Side-chain substitutions in an antibody Fv directed against a Paenibacillus SLH domain

The target was an SLH domain-containing protein from Paenibacillus, possibly represented here by a single domain. The site comprised helical surfaces and neighbouring loop residues.

Target sequence: MNDPITREQLVVMLMRAADIPAGGETITFTDQGNISSWAREAVDALSGQGIILGDPDGSFQPQKAATRAEAAVTFVRTLEKVKLVQSDM

Starting Fv: VH: QVQLVQSGAEVKKPGASVKVSCKASGYTFTSYSISWVRQAPGQGLEWMGWIIPKYGLTSYNQKLQGRVTMTTDTSTSTAYMELRSLRSDDTAVYYCARENRTGSFNFDYWGQGTLVTVSS VL: DIVMTQSPDSLAVSLGERATINCKSSQSLSFWLSPGNPLTWYQQKPGQPPKLLIYWASTRASGVPDRFSGSGSGTDFTLTISSLQAEDVAVYYCQSEYNFIPTFGQGTKLEIK

Predicted structure:
Amino acid sequence: MNDPITREQLVVMLMRAADIPAGGETITFTDQGNISSWAREAVDALSGQGIILGDPDGSFQPQKAATRAEAAVTFVRTLEKVKLVQSDM
Amino acid sequence: QVQLVQSGAEVKKPGASVKVSCKASGYTFTSYSISWVRQAPGQGLEWMGWIIPKYGLTSYNQKLQGRVTMTTDTSTSTAYMELRSLRSDDTAVYYCARENRTGSFNFDYWGQGTLVTVSS
Amino acid sequence: DIVMTQSPDSLAVSLGERATINCKSSQSLSFWLSPGNPLTWYQQKPGQPPKLLIYWASTRASGVPDRFSGSGSGTDFTLTISSLQAEDVAVYYCQSEYNFIPTFGQGTKLEIK
């Protein structure tokens, strides 16, 4: 059985892979309290870098799930975009 | 010079399959994604899918209902698109296109196109 | 699902005059994971593949003449040809990207009046 991967899990994976520093102006999402304590640093780091924008209603939806295949595509595509931005700095 | 050279035109019957090749030159093949885009006669552009050669990852247009497979052979710098269970409305020019590395999802180089005709 | 709608479907403009082509997305192109305004314009002449003109809504690709410009943000985007030349007769397509899936507009045919 393949367990789905949540948005907050994916964000932790992205922070680790891209070695993103803390800092920048973070977003406080409408569902901020639903973000697991172990994911908050990663969510803040990626929102501070402008990588996470959230949904149009201002929510993050930390438990929203994707299949492992969908998550792999999102991870690879996002990581490559982030690394292009970092290399241009 | 970046070039994408596609295989020649094909005539097929309904129910058959077609596999179009796209040989890349003038750049590091594994550093760029390839998309396939088709255009029926007198119609607009329809994206079919992309492949990331470095990881072997693909994403396909769901409208194609699982009839498409994209692969690469990195040793020959060649991308392939196979469309199965052909129907008459699959008649189109099929393009391969290289994804630009600008962070915006756009295609900077295109193959010359391959006409696939599906007729009963 | 994103729908890209171009207007007009066809356009006739006199040589040397300004041509304006609009492109509208059915929703914001903001994905919960950035990027910003990933809008692209292509030119396609008969019997040829599309040619990249503009990306990131307003950045001209290498070798594209200065008379081509792009503008817009959010859901509304514009391609402008400031002084139409005979070689600009073509079909023009906009293309968005959302959740790593590109979507083309239906095209706008540009002709000499």

Residues are numbered sequentially along each chain. On the target, the helical part of the site included Arg7, Leu10, Val11, Leu14 and much of Ala72 to Leu84, while loops supplied Gly50 to Asp55 and Phe60. All structures and effects were computed predictions, and none was measured. Each candidate was built on, and compared with, the best design so far, termed the incumbent.

The first candidate changed light-chain Trp32 to Phe, Ser34 to Ile and Pro35 to Leu, and was predicted to destabilize binding. Trp32 had packed against target Arg7, Leu10, Val11, Gly54 and Phe60, and Ser34 had shared a backbone hydrogen bond with target Ile51. The smaller ring may have covered less of this surface, but the candidate could not be placed reliably, and no single substitution could be blamed.

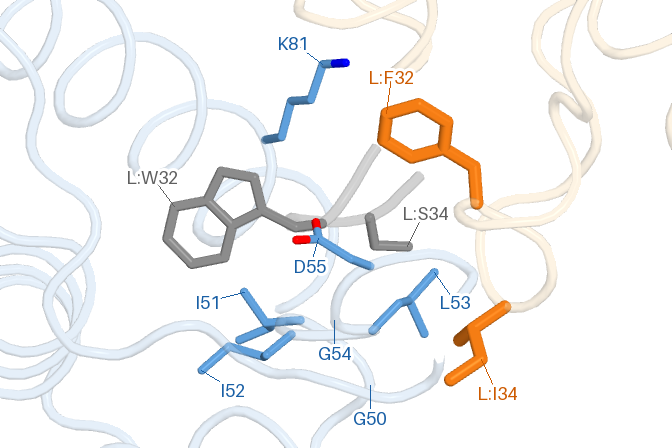
Light-chain Trp32 to Phe and Ser34 to Ile overlaid on the earlier pose near target Gly50 to Asp55, with old side chains gray, new ones orange and target residues blue. These views use one predicted model apiece and draw its polar contacts as dashes; some don't hold up in repeat predictions, and the text doesn't count them.

With heavy-chain Ser33 to Thr, heavy-chain Leu57 to Arg and light-chain Ser34 to Gly, predicted affinity fell below the incumbent's. Arginine put a charge where Leu57 had rested on target Val76, and glycine may have loosened the loop bonded to target Ile51. No dependable pose emerged, and the starting design was retained.

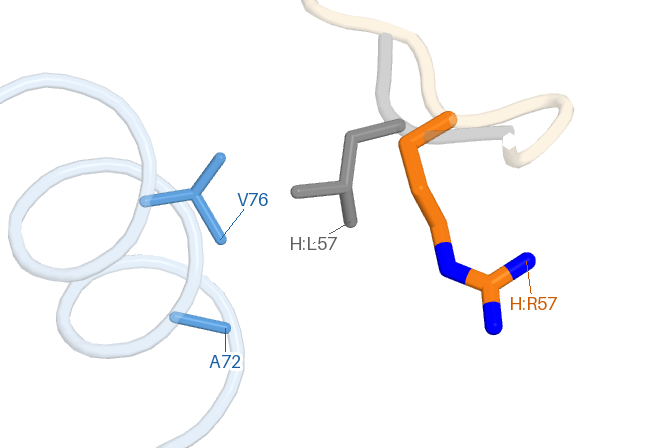
Heavy-chain Leu57 to Arg overlaid on the earlier pose beside target Ala72 and Val76.

The candidate combining heavy-chain Ser33 to Asn, heavy-chain Phe105 to Met and light-chain Ser34 to Thr was expected to bind better and became the incumbent. Heavy-chain Ser33 had only grazed target Arg77, whereas Asn33 hydrogen-bonded to target Glu80, a suitable partner for its amide. Met105 remained peripheral, and Thr34 lost the bond to target Ile51. Elsewhere, heavy-chain Gly103 gained a backbone hydrogen bond to target Lys81, while light-chain Trp32 lost some contacts. The new bonds plausibly helped, although the three substitutions were not separated.

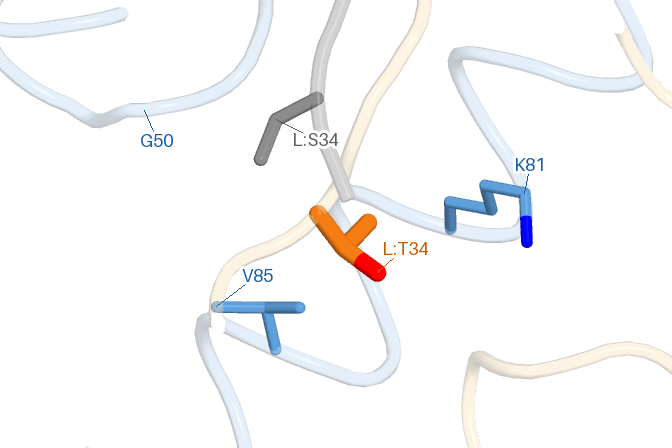
Light-chain Ser34 to Thr near target Gly50, Lys81 and Val85, with the old binder overlaid on the new pose.

In the model, heavy-chain Leu57 to Arg alone left the Fv much worse at binding. Leucine in this CDR-H2 position had lain against target Ala72, Val73 and Val76. The arginine candidate had no reliable pose, consistent with a nonpolar patch that offered nothing to compensate a charge.

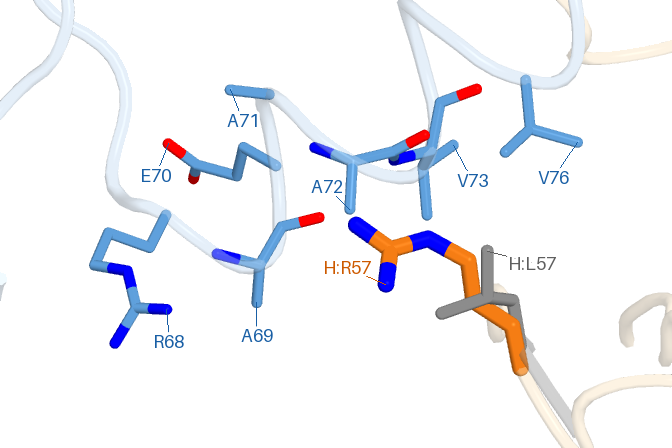
Heavy-chain Leu57 to Arg overlaid on the earlier pose near target Ala72, Val73 and Val76.

Heavy-chain Gly103 to Asn, in CDR-H3, was kept, as it was predicted to bind better. Both residues made the same backbone hydrogen bond to target Lys81, so local contacts did not explain the gain. Further away, light-chain Trp32 regained packing on target Arg7 and made backbone bonds to target Leu53 and Gly54, while light-chain Phe31 and heavy-chain Ile52 lost contacts.

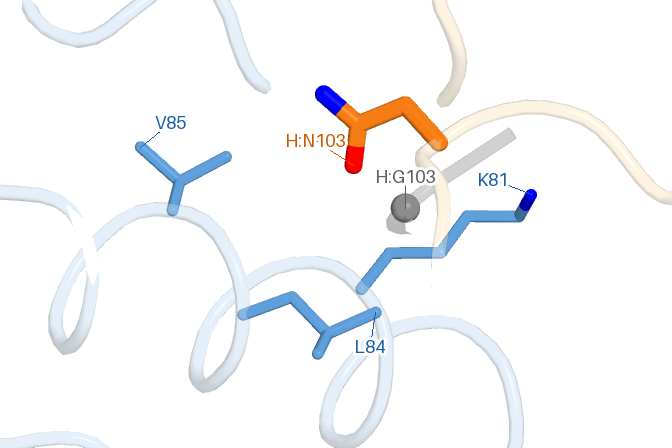
Heavy-chain Gly103 to Asn beside target Lys81, Leu84 and Val85.

Together, heavy-chain Ile52 to Arg, light-chain Gly36 to Ile and light-chain Phe100 to Trp were computed to be strongly destabilizing for binding. The first two positions had been marginal, but Phe100, in CDR-L3, had packed against target Thr74, Arg77 and Lys81. The larger side chains may have crowded the interface, though with three changes and no credible pose the cause remained open.

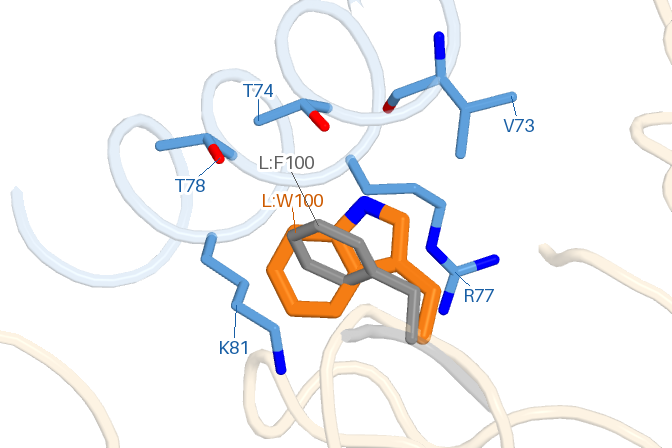
Light-chain Phe100 to Trp overlaid on the earlier pose among target Thr74, Arg77 and Lys81.

Predicted affinity after light-chain Phe100 to Leu alone stood far below the incumbent's. Leucine remained hydrophobic, yet the complex could not be modelled with confidence. A flat ring probably suited the long side chains of target Arg77 and Lys81, whose charges can also interact favorably with an aromatic face.

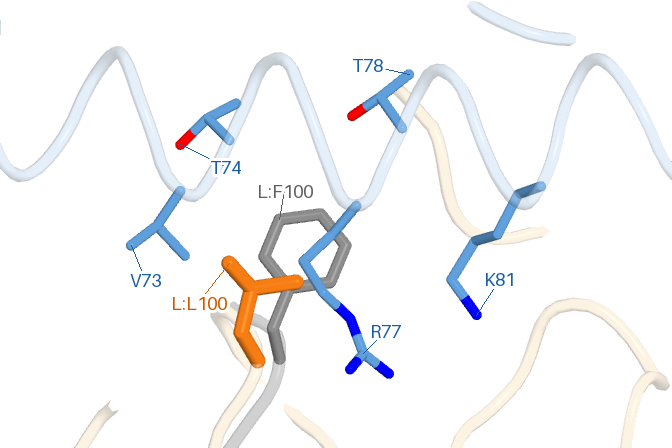
Light-chain Phe100 to Leu overlaid on the earlier pose among target Thr74, Arg77 and Lys81.

The light-chain Leu33 to Asn candidate was expected to bind far worse. Leucine, in CDR-L1, had packed against target Leu14 and Thr78. Asparagine is similar in size but polar, and the lack of a settled pose suggested that this largely nonpolar surface accommodated an amide poorly.

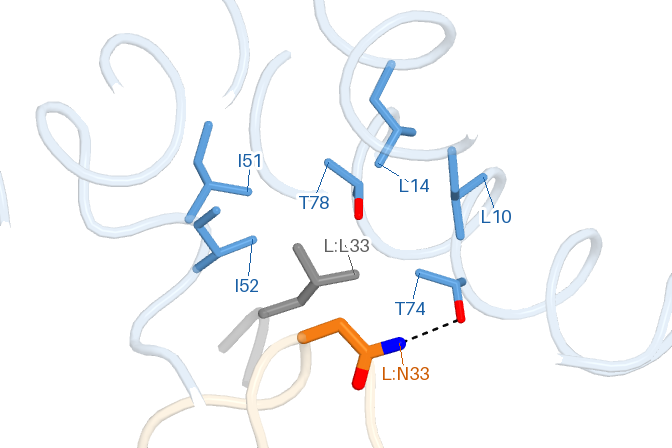
Light-chain Leu33 to Asn near target Leu14, Ile51, Ile52 and Thr78.

Light-chain Phe100 to Asp appeared, in the model, to leave binding much weaker. Aspartate formed salt bridges with target Arg77 and Lys81 and still packed on Arg77, but the ring's packing on target Thr74 and Lys81 disappeared, as did the backbone bond from heavy-chain Asn103 to Lys81. Complementary charge seemingly could not replace the aromatic surface.

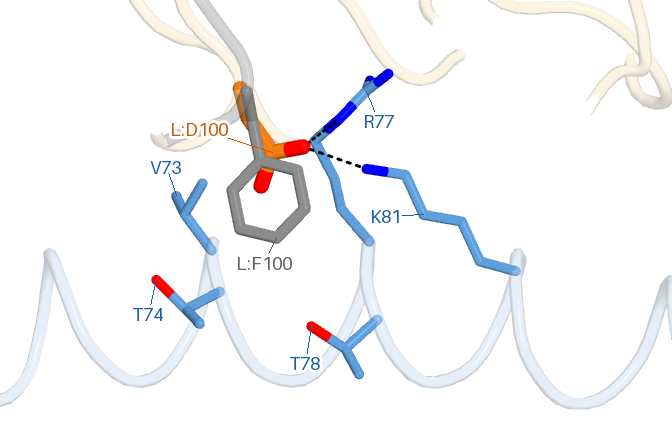
Light-chain Phe100 to Asp among target Thr74, Arg77 and Lys81.

Light-chain Phe100 to Ile was dropped, with far poorer predicted binding. No trustworthy pose replaced the ring's contacts with target Thr74, Arg77 and Lys81. As with leucine, a branched aliphatic side chain appeared to be an inadequate substitute.

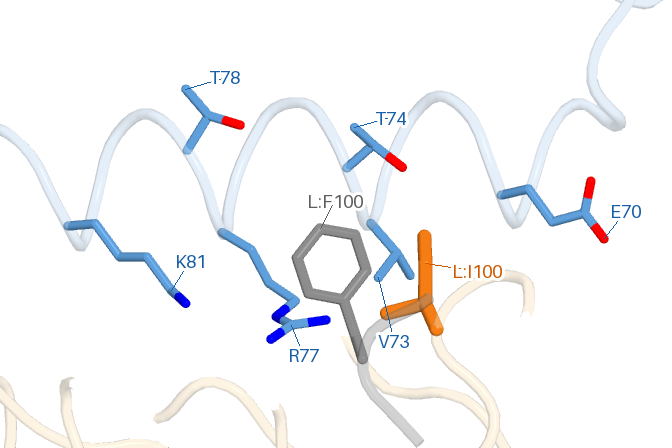
Light-chain Phe100 to Ile overlaid among target Thr74, Arg77 and Lys81.

Light-chain Gly36 to Pro was predicted to destabilize binding severely. Glycine had only brushed target Leu53, so lost contact hardly explained the result, and the candidate's placement was uncertain. Proline restricts the backbone and may have distorted the loop carrying light-chain Trp32 and Leu33.

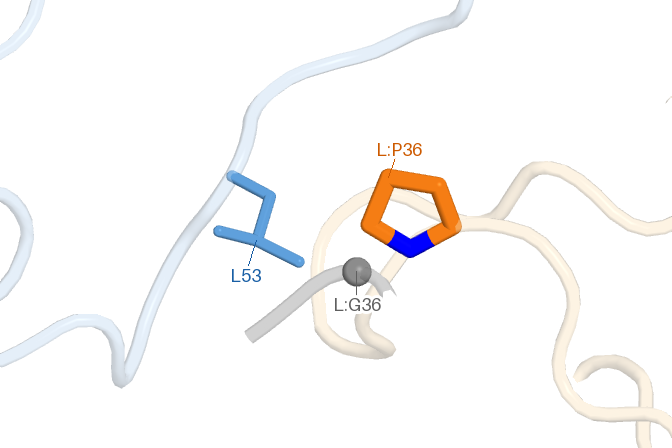
Light-chain Gly36 to Pro beside target Leu53.

After heavy-chain Ile52 to Met, heavy-chain Ser104 to Tyr and light-chain Leu33 to Phe, computed affinity lay well below the incumbent's. Both heavy-chain positions had been at the fringe of the interface, whereas Leu33 had sat against target Leu14 and Thr78. Either new ring might have been too bulky, but no reliable pose was available and the effects could not be separated.

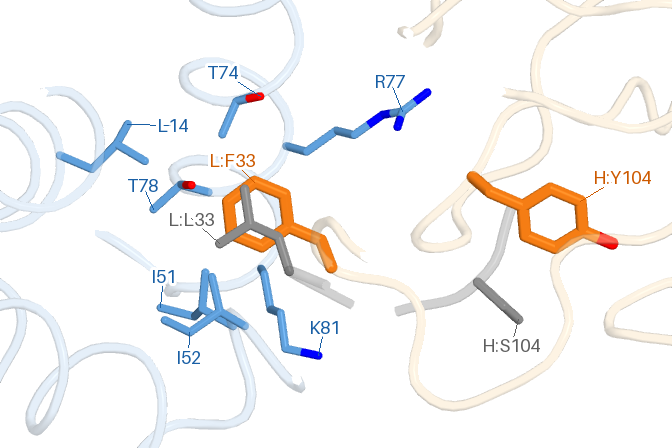
Light-chain Leu33 to Phe and heavy-chain Ser104 to Tyr near target Leu14, Thr78 and Lys81.

The light-chain Leu33 to Asp candidate was predicted to bind much worse, and it too lacked a convincing pose. Burying a carboxylate against target Leu14 and Thr78 would be costly, in agreement with the asparagine result.

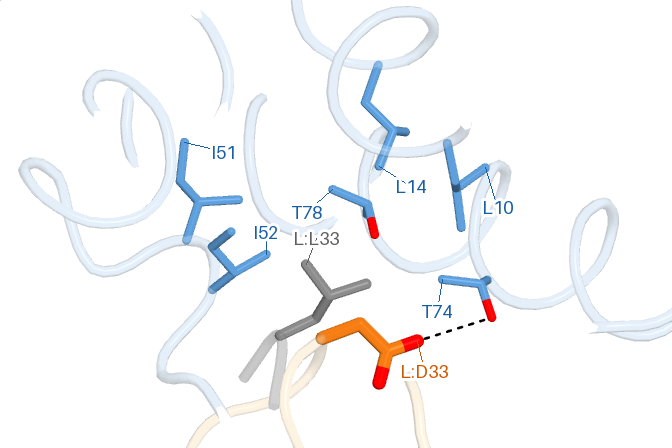
Light-chain Leu33 to Asp near target Leu14, Ile51, Ile52 and Thr78.

In the model, light-chain Leu33 to Ile improved binding, and this candidate became the incumbent. Isoleucine kept the contact with target Thr78 and exchanged target Leu14 for Ile51 and Ile52, while neighbouring light-chain Trp32 also gained packing on target Ile52. Branching nearer the backbone apparently fitted the target loop better while preserving nonpolar character.

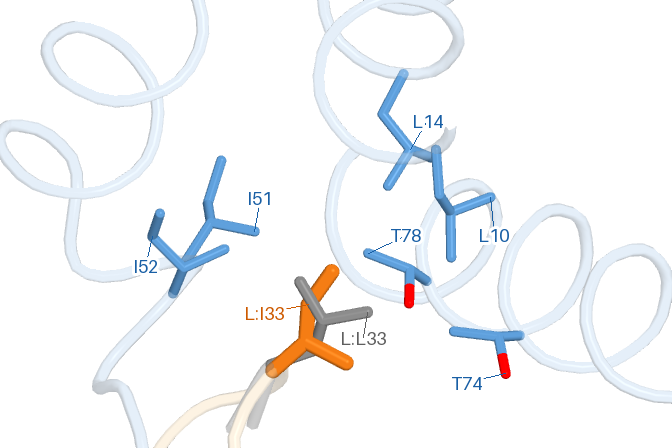
Light-chain Leu33 to Ile near target Leu14, Ile51, Ile52 and Thr78.

Heavy-chain Asn103 to Gly, a reversion, was kept because it was expected to bind better. In the incumbent, asparagine had made only glancing contact with target Lys81, Leu84 and Val85, and glycine restored the backbone hydrogen bond to Lys81. Since the opposite substitution had been favored before light-chain Ile33 was introduced, the preference here seemed to depend on context.

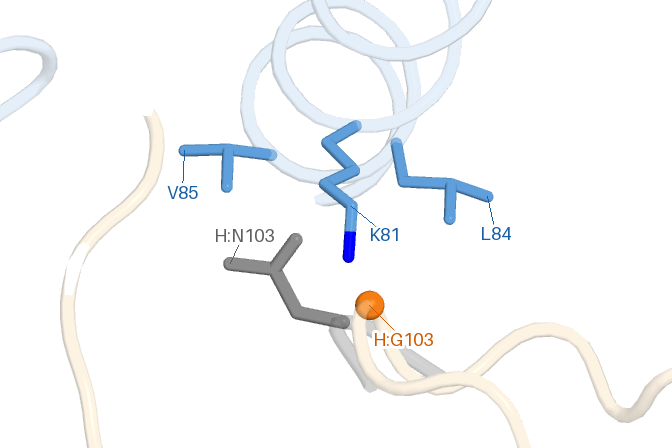
Heavy-chain Asn103 to Gly beside target Lys81, Leu84 and Val85.

This candidate was the best overall, with a confidently modelled interface and far better predicted binding than the starting Fv. It carried heavy-chain Asn33 and Met105 and light-chain Ile33 and Thr34, the last now sharing a backbone bond with target Ile51 and packing on target Thr78 and Lys81.

Final Fv: VH: QVQLVQSGAEVKKPGASVKVSCKASGYTFTSYNISWVRQAPGQGLEWMGWIIPKYGLTSYNQKLQGRVTMTTDTSTSTAYMELRSLRSDDTAVYYCARENRTGSMNFDYWGQGTLVTVSS VL: DIVMTQSPDSLAVSLGERATINCKSSQSLSFWITPGNPLTWYQQKPGQPPKLLIYWASTRASGVPDRFSGSGSGTDFTLTISSLQAEDVAVYYCQSEYNFIPTFGQGTKLEIK

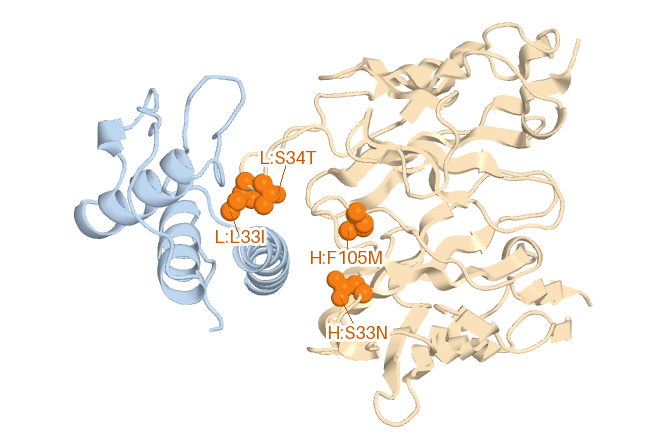
The whole final complex, with the target pale blue, the binder pale orange and side chains differing from the start as orange spheres.

Taken together, the predictions favored a nonpolar core bordered by polar contacts. The target called for phenylalanine at light-chain position 100, against its Thr74, Arg77 and Lys81; a branched hydrophobic residue, preferably isoleucine, at light-chain 33; and a nonpolar residue such as leucine at heavy-chain 57, against its Val73 and Val76. Light-chain Trp32 covered a broad surface and bonded to the target loop's backbone, although it was never varied alone. Around these positions, heavy-chain Asn33 paired with target Glu80, heavy-chain Glu99 with target Arg77, and both light-chain Glu97 and the heavy-chain Gly103 backbone with target Lys81. The predictions disfavored polar or acidic residues at light-chain 33, arginine at heavy-chain 57, proline at light-chain 36, and aliphatic or acidic replacements for light-chain Phe100, even when these brought new salt bridges.